Nanobody variants against a bacterial toxin

The target was a bacterial toxin, or possibly one domain of it: MKPINWNSDKNVALKIERGVSFEEVLVAISQGALLDVVIHPNEEKYQNQRIFIVRIRGYAYLVPFVETDGEIFLKTVIPSRNATKRYISKGKNNE

The starting binder was a nanobody (VHH), numbered sequentially along its chain: QLQLVESGGGLVQAGGSMRLSCAASGSIIYMMIGWHRQAPGKQRELVAAIILVLTKYDDSVKGRFTISRDNTKNTVYLQMNSLKVEDTAVYYCARERRGFGIWDYWGQGTQVTVSS

Modelled complex:
């Protein structure tokens, strides 16, 4: 599989502004907390961009990423109330 | 519906090597797939798991077993080196349910027997 990379300055900003990091995303994924992968709804503007939906500390985050031949590149980490309701608050139902 | 089929088991002498395959009926690219084993009289235990480039291993197999995947074949492999008699078990592959720590889509299993 391809390496997972991100912009280091963006990661610093996420820690300061949102209290979350790309490292936390990787830890969550490695622990099985990748809840879904969806296609970015604006495909014309964000070609080849998908979104990881990840559980971190009881809350769902959207992690837009771009996948190329050489890497998976994480763009940002966005807390989502709608995803938390859909994937965590209703998540007692086993799939 | 997703189906997982194990193959590659058999009889091998201690110190030998063997590769197991877990063939999926569909794409597994974003799924956590795990190899588990059940020895006679024991509970089924997770041996190794893989999601994307991320892997984890039970301590008893670290350095000897390697999990890998080939997304073009929808297949997950378990390369087992330096096999010991205590590795004797039925080996199963399964998918982890989206962050709940529960495994589903269990295969039928493949027997691995390590003789001394």
């Amino acid at each position: 599989m391809k390496p997972i990379n991100w912009n280091s300055d963006k990661n610093v900003a996420l820690k300061i502004e949102r209290g979350v990091s790309f490292e936390e995303v990787l830890v969550a994924i490695s622990q099985g907390a990748l809840l879904d992968v969806v296609i970015h709804p604006n495909e014309e503007k964000y070609q080849n961009q998908r979104i990881f939906i990840v559980r971190i500390r009881g809350y769902a985050y959207l992690v837009p990423f771009v996948e190329t031949d050489g890497e998976i590149f994480l763009k940002t980490v966005i807390p989502s109330r709608n995803a938390t309701k859909r994937y965590i608050s209703k998540g007692k139902n086993n799939e | 519906q997703l189906q997982l089929v194990e193959s590659g088991g058999g009889l091998v002498q201690a110190g030998g090597s063997m590769r197991l395959s877990c063939a999926a009926s569909g794409s597994i690219i974003y799924m956590m797939i795990g190899w588990h084993r059940q020895a006679p009289g024991k509970q089924r235990e997770l041996v190794a798991a893989i999601i994307l480039v991320l892997t984890k291993y039970d301590d008893s197999v670290k350095g000897r077993f390697t999990i890998s995947r080939d997304n073009t074949k929808n297949t997950v492999y378990l390369q087992m080196n330096s096999l010991k008699v205590e590795d004797t078990a039925v080996y199963y592959c399964a998918r982890e349910r989206r962050g709940f720590g529960i495994w589903d889509y269990w295969g039928q299993g493949t027997q691995v027997t390590v003789s001394s």

All structures and binding outcomes described here were computed, and none was measured.

1. G99D put an acidic side chain on Gly99 in the binder's CDR3. The starting design could not be placed reliably on the target, so the glycine had no assignable contacts. The mutation was predicted to weaken binding and was dropped. The variant's placement was also uncertain, leaving no structural explanation.

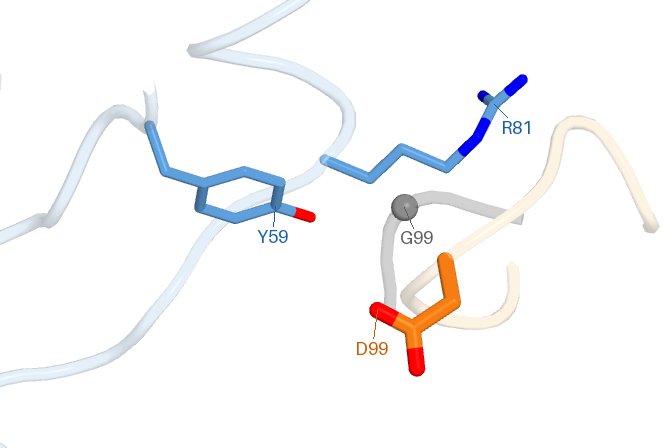
G99D with target Tyr59 and Arg81, the old binder laid onto the new pose (old residue gray, new side chain orange, target residues blue). Throughout, dashed lines are the polar contacts of just the one model drawn; the discussion ignores those that don't recur across predictions.

2. R97Y exchanged binder Arg97, a CDR3 residue with no established partners, for tyrosine. Predicted affinity decreased relative to the starting design. An aromatic ring had replaced a positive charge, but without a dependable model of the complex neither could be tied to the result.

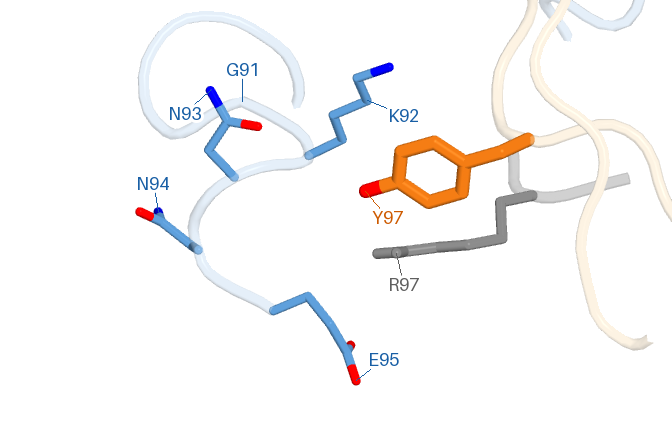
R97Y beside the target stretch from Gly91 to Glu95.

3. R98G removed the side chain of the next CDR3 residue, Arg98, whose contacts were likewise unknown. The calculation disfavored the variant, and its binding mode remained unresolved. Glycine can make a loop costlier to order on binding, though that was only a possibility here.

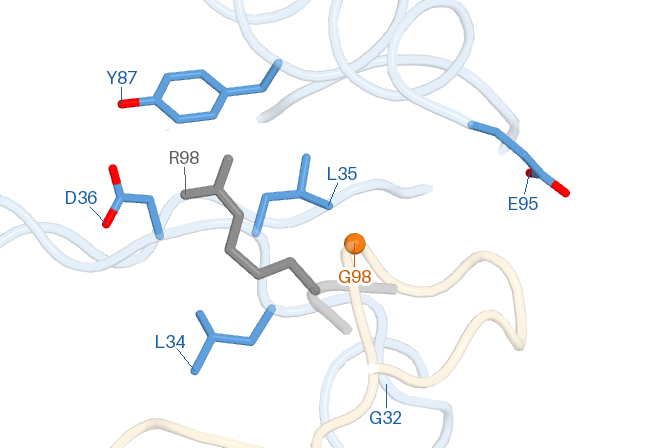
R98G with target Gly32, Leu34, Leu35 and Asp36.

4. L52V shortened Leu52 in the binder's CDR2, which had no defined position against the target. The mutation was predicted to impair binding. The valine variant gave no trustworthy arrangement either, so contacts could not account for the difference.

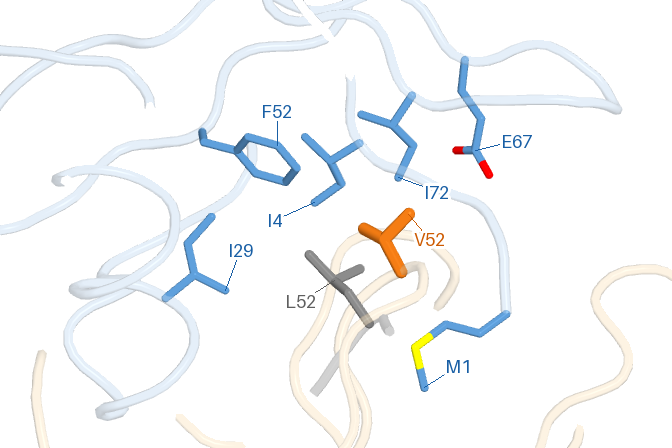
L52V among target Ile4, Ile29, Phe52 and Ile72.

5. R98V replaced binder Arg98, its partners undetermined, with a small branched hydrophobic residue. This was predicted to destabilize the complex, and the arginine stayed. What the valine might touch could not be established.

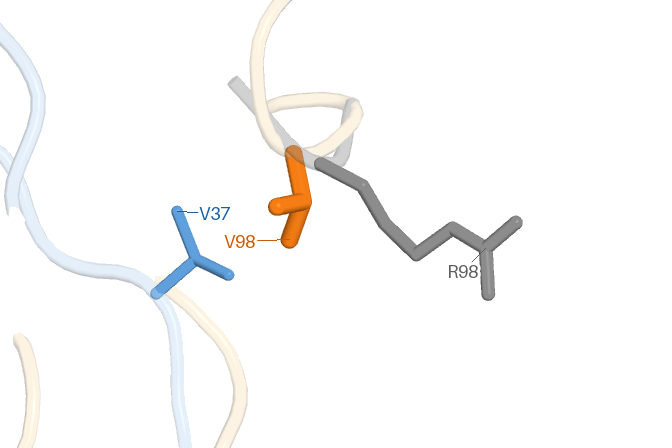
R98V and target Val37, with the old binder superimposed on the new pose.

6. K56T substituted a short, neutral threonine for Lys56 in the binder's CDR2, where no contacts could be assigned. Predicted affinity fell below that of the starting design. With neither version settled on the target, the cause was unclear.

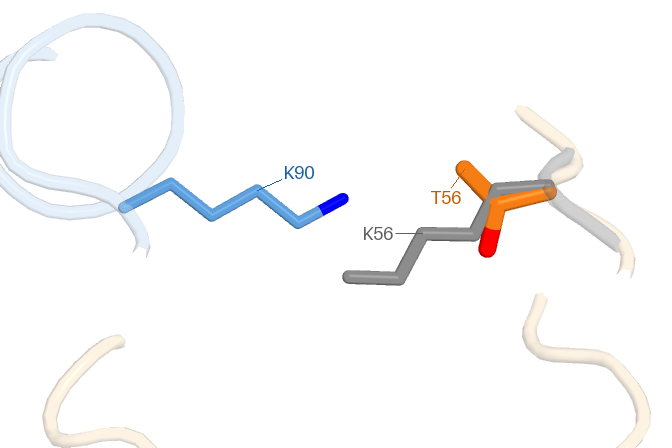
K56T and target Lys90, with the old binder laid onto the new pose.

7. I51F introduced an aromatic ring at binder Ile51, a CDR2 residue whose surroundings were uncertain. The variant was disfavored by the calculation, so the starting design remained the best design so far. No reliable interface emerged to suggest why.

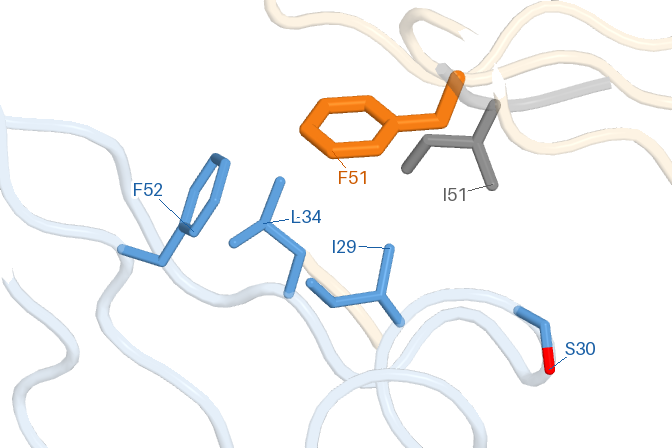
I51F with target Ile29, Ser30, Leu34 and Phe52.

8. M32R changed Met32 in the binder's CDR1, which had no assignable contacts, to arginine. The mutation was predicted to improve binding and was carried forward. The nanobody now took a well-defined position, with its Arg32 hydrogen bonding to the backbone of target Ser30 and resting against target Gln31 and Gly32. These residues lay where a helix gave way to a loop. Backbone carbonyls are often exposed at such sites, and probably suited a long, positively charged hydrogen bond donor better than methionine.

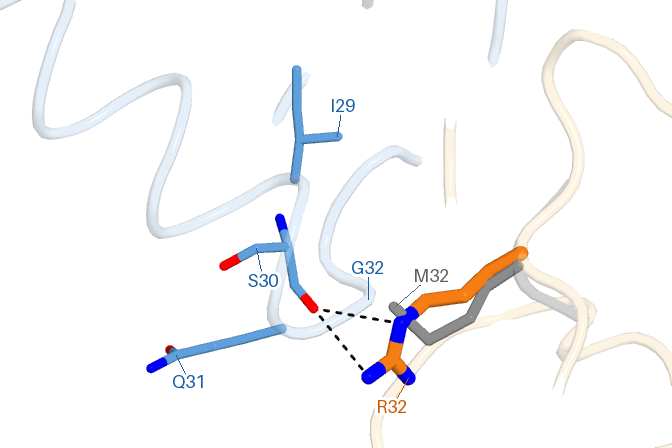
M32R with target Ile29, Ser30, Gln31 and Gly32.

9. L52W enlarged binder Leu52, which in the M32R design sat against target Ile4, Phe52 and Ile72. Predicted affinity decreased sharply, and leucine was retained. The tryptophan variant could not be positioned with confidence. Its double ring was probably too bulky for this hydrophobic patch.

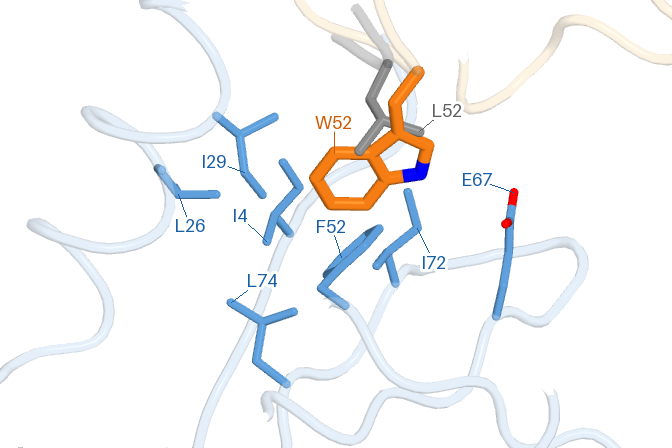
L52W among target Ile4, Leu26, Ile29, Phe52 and Ile72.

10. V53Y placed tyrosine at binder Val53, a CDR2 residue that touched Met1 and Ile4 at the target's N-terminus. The calculation strongly disfavored it relative to the M32R design. The defined binding mode disappeared, perhaps because a large ring with a polar tip could not fit where the compact valine had.

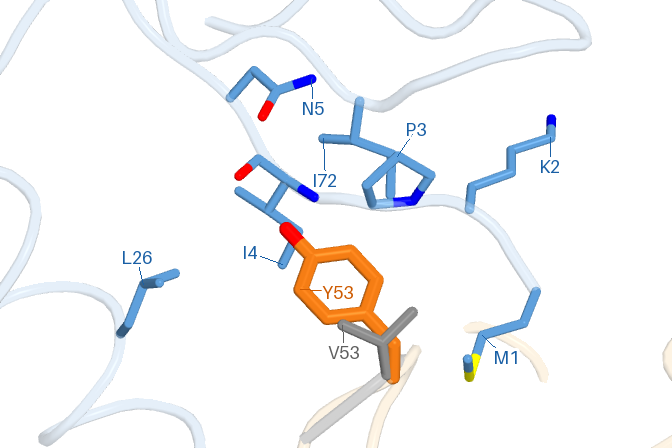
V53Y laid onto the earlier design's pose, with target Met1, Lys2, Pro3 and Ile4.

11. K56T was made in the M32R design, where binder Lys56 only grazed target Ser30. It was predicted to strengthen binding greatly, and the double mutant became the best design so far. Thr56 settled against target Ser30, while a contact between binder Arg97 and target Glu95 was lost. A short side chain may have fitted the helix surface better than a long, mobile lysine. The same mutation had been disfavored in variant 6, which suggested that its benefit depended on the interface formed with binder Arg32.

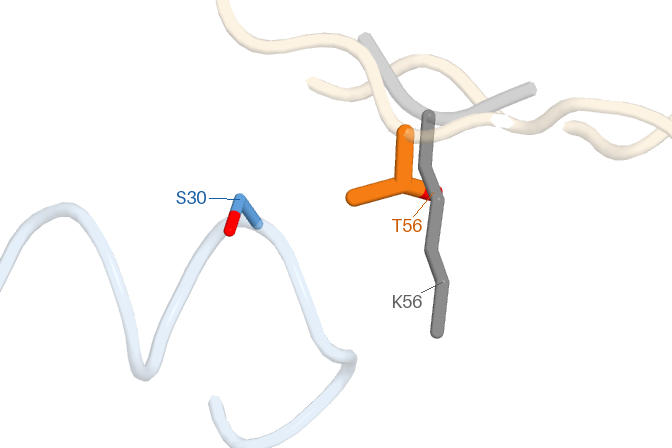
K56T beside target Ser30.

12. R98M put methionine in place of binder Arg98, which lay against target Leu34 and Leu35. The mutation was predicted to destabilize the complex substantially and was not kept. Met98 made only glancing contact with target Gly32, Leu35 and Arg55. Although arginine's partners were hydrophobic, a nonpolar replacement did not reproduce its packing, so its reach or its charged tip probably mattered.

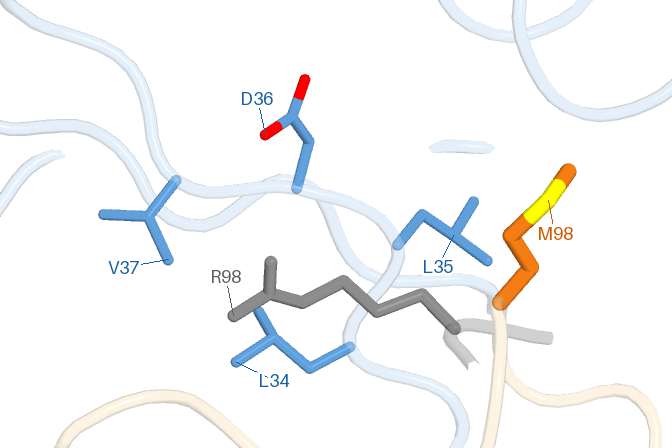
R98M with target Leu34, Leu35, Asp36 and Val37.

13. F100T replaced Phe100 in the binder's CDR3, which leaned on target Arg55, with threonine. Predicted affinity increased, and the mutation joined M32R and K56T in the best design so far. Thr100 had no persistent contact with the target, so direct interactions did not explain the gain. A smaller, more polar residue may have let the loop sit more comfortably.

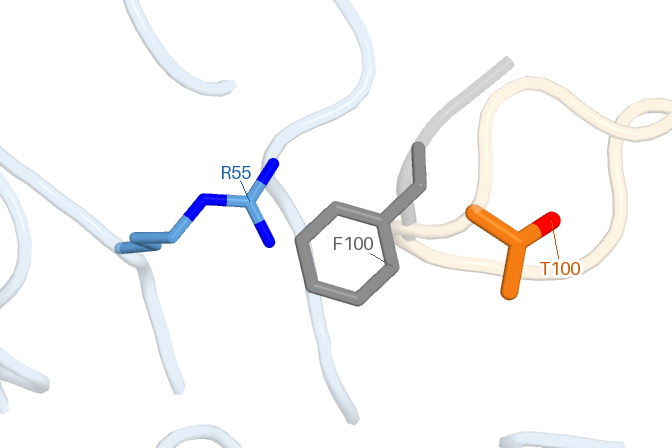
F100T with target Arg55.

14. R32T shortened binder Arg32, which hydrogen bonded to the backbone of target Ser30 and touched target Gln31 and Gly32. This was predicted to impair binding severely compared with the triple mutant. The nanobody no longer had a reliable placement. Threonine can donate a hydrogen bond, but it was probably too short to reach the same backbone.

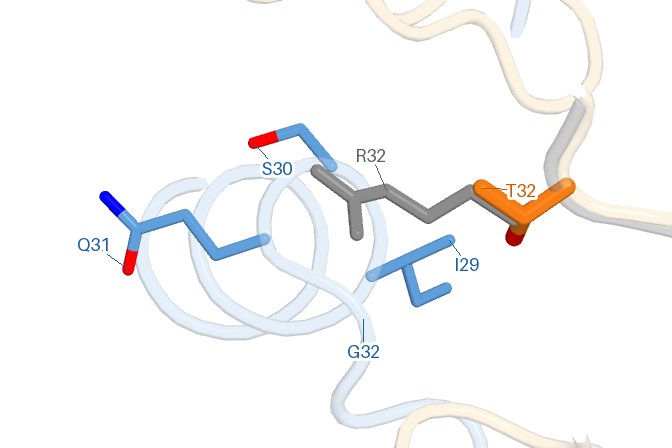
R32T overlaid on the earlier design's pose, with target Ile29 through Gly32.

15. L52Y brought tyrosine to binder Leu52, the partner of target Ile4, Phe52 and Ile72. The variant was heavily disfavored by the calculation and was set aside. As with tryptophan, no dependable complex was obtained, consistent with a patch that had room for leucine but not for a large, rigid ring.

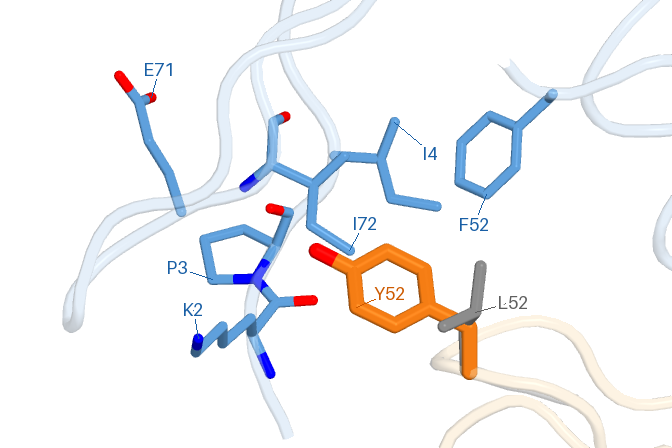
L52Y laid onto the earlier design's pose, with target Ile4, Phe52, Glu71 and Ile72.

16. R32H substituted histidine for binder Arg32, which engaged target Ser30, Gln31 and Gly32 at the helix end. A large decrease in predicted affinity followed, and arginine was kept. His32 merely brushed those residues and lacked the hydrogen bond. Binder Leu52 also lost contact with target Ile72, as did binder Thr56 with target Ser30. These wider losses suggested that the arginine helped hold CDR2 in place as well.

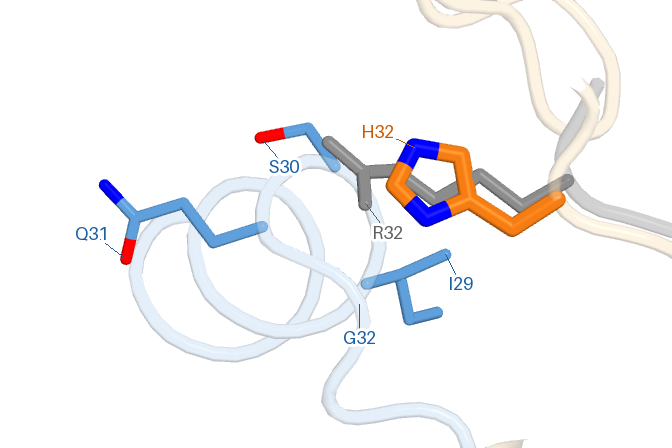
R32H with target Ile29, Ser30, Gln31 and Gly32.

17. R98L exchanged binder Arg98, in contact with target Leu34 and Leu35, for leucine. The mutation was predicted to weaken binding markedly and was dropped. Leu98 still met target Leu35 but no longer Leu34. As with methionine, a shorter, uncharged side chain seemed unable to cover the same surface.

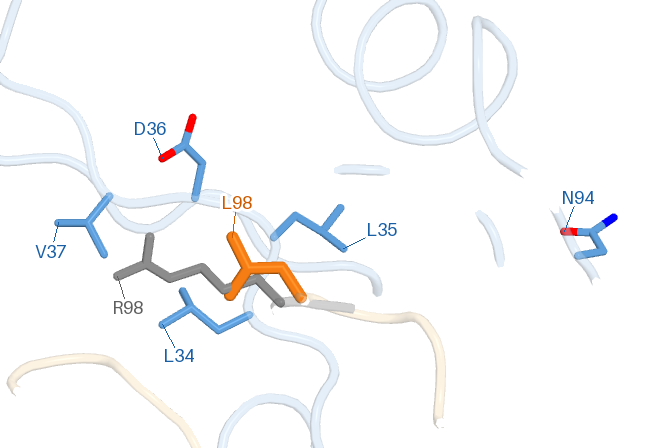
R98L with target Leu34, Leu35, Asp36 and Val37.

18. L52K placed a positive charge at binder Leu52, which nestled against target Ile4, Phe52 and Ile72. It was predicted to destabilize the complex greatly, leaving the best design so far unchanged. The variant's position on the target became uncertain, plausibly because burying a charged amine among nonpolar side chains is costly.

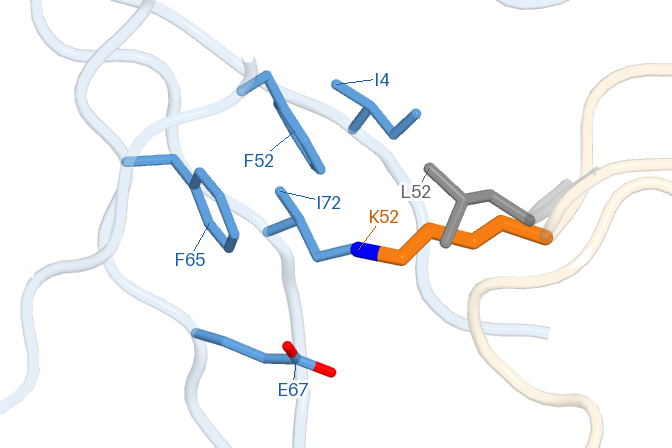
L52K overlaid on the earlier design's pose, with target Ile4, Phe52, Phe65, Glu67 and Ile72.

The best design overall carried M32R, K56T and F100T. It was predicted to bind far more strongly than the starting design, and its interface was modelled with confidence.

Its sequence was: QLQLVESGGGLVQAGGSMRLSCAASGSIIYMRIGWHRQAPGKQRELVAAIILVLTTYDDSVKGRFTISRDNTKNTVYLQMNSLKVEDTAVYYCARERRGTGIWDYWGQGTQVTVSS

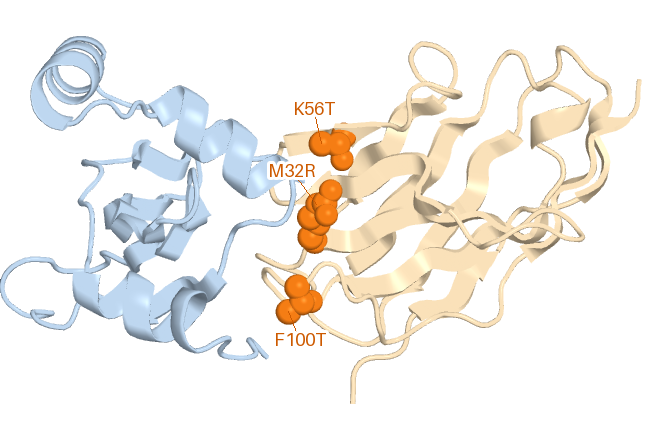
The whole final complex, with the target pale blue, the binder pale orange and the side chains that differ from the start as orange spheres.

The predictions favored a binder that combined a polar anchor with closely fitted hydrophobic packing. The anchor was arginine at binder position 32, reaching the backbone of target Ser30, and it was preferred to methionine, threonine and histidine. Also in CDR1, Tyr30 lay against target Val37, Phe52 and Phe65 and hydrogen bonded to target Arg50 and Glu67, although no variant tested its importance.

In CDR2, the calculation favored aliphatic side chains of moderate size. Binder Leu52 met target Ile4, Phe52 and Ile72, binder Val53 met target Ile4, and binder Ile51 met target Ile29 and Leu34. Binder Leu54, which was never varied, covered target Ile4, Leu26, Ile29 and Ser30. Threonine was preferred to lysine at binder position 56, but only once Arg32 was present.

In CDR3, the predictions favored arginine at position 98, against target Leu34 and Leu35, and threonine over phenylalanine at position 100. The backbone of binder Gly99 hydrogen bonded to target Arg55 and to the backbone of target Gly32, and binder Arg97 again touched target Glu95 in the final model.

The clearest things to avoid, by these predictions, were large aromatic rings at binder positions 52 and 53, lysine at 52, and shorter replacements for the arginines at 32 and 98. G99D, R97Y, L52V and I51F were also disfavored, but they were tried only in a design with no reliable placement and so said less about this interface.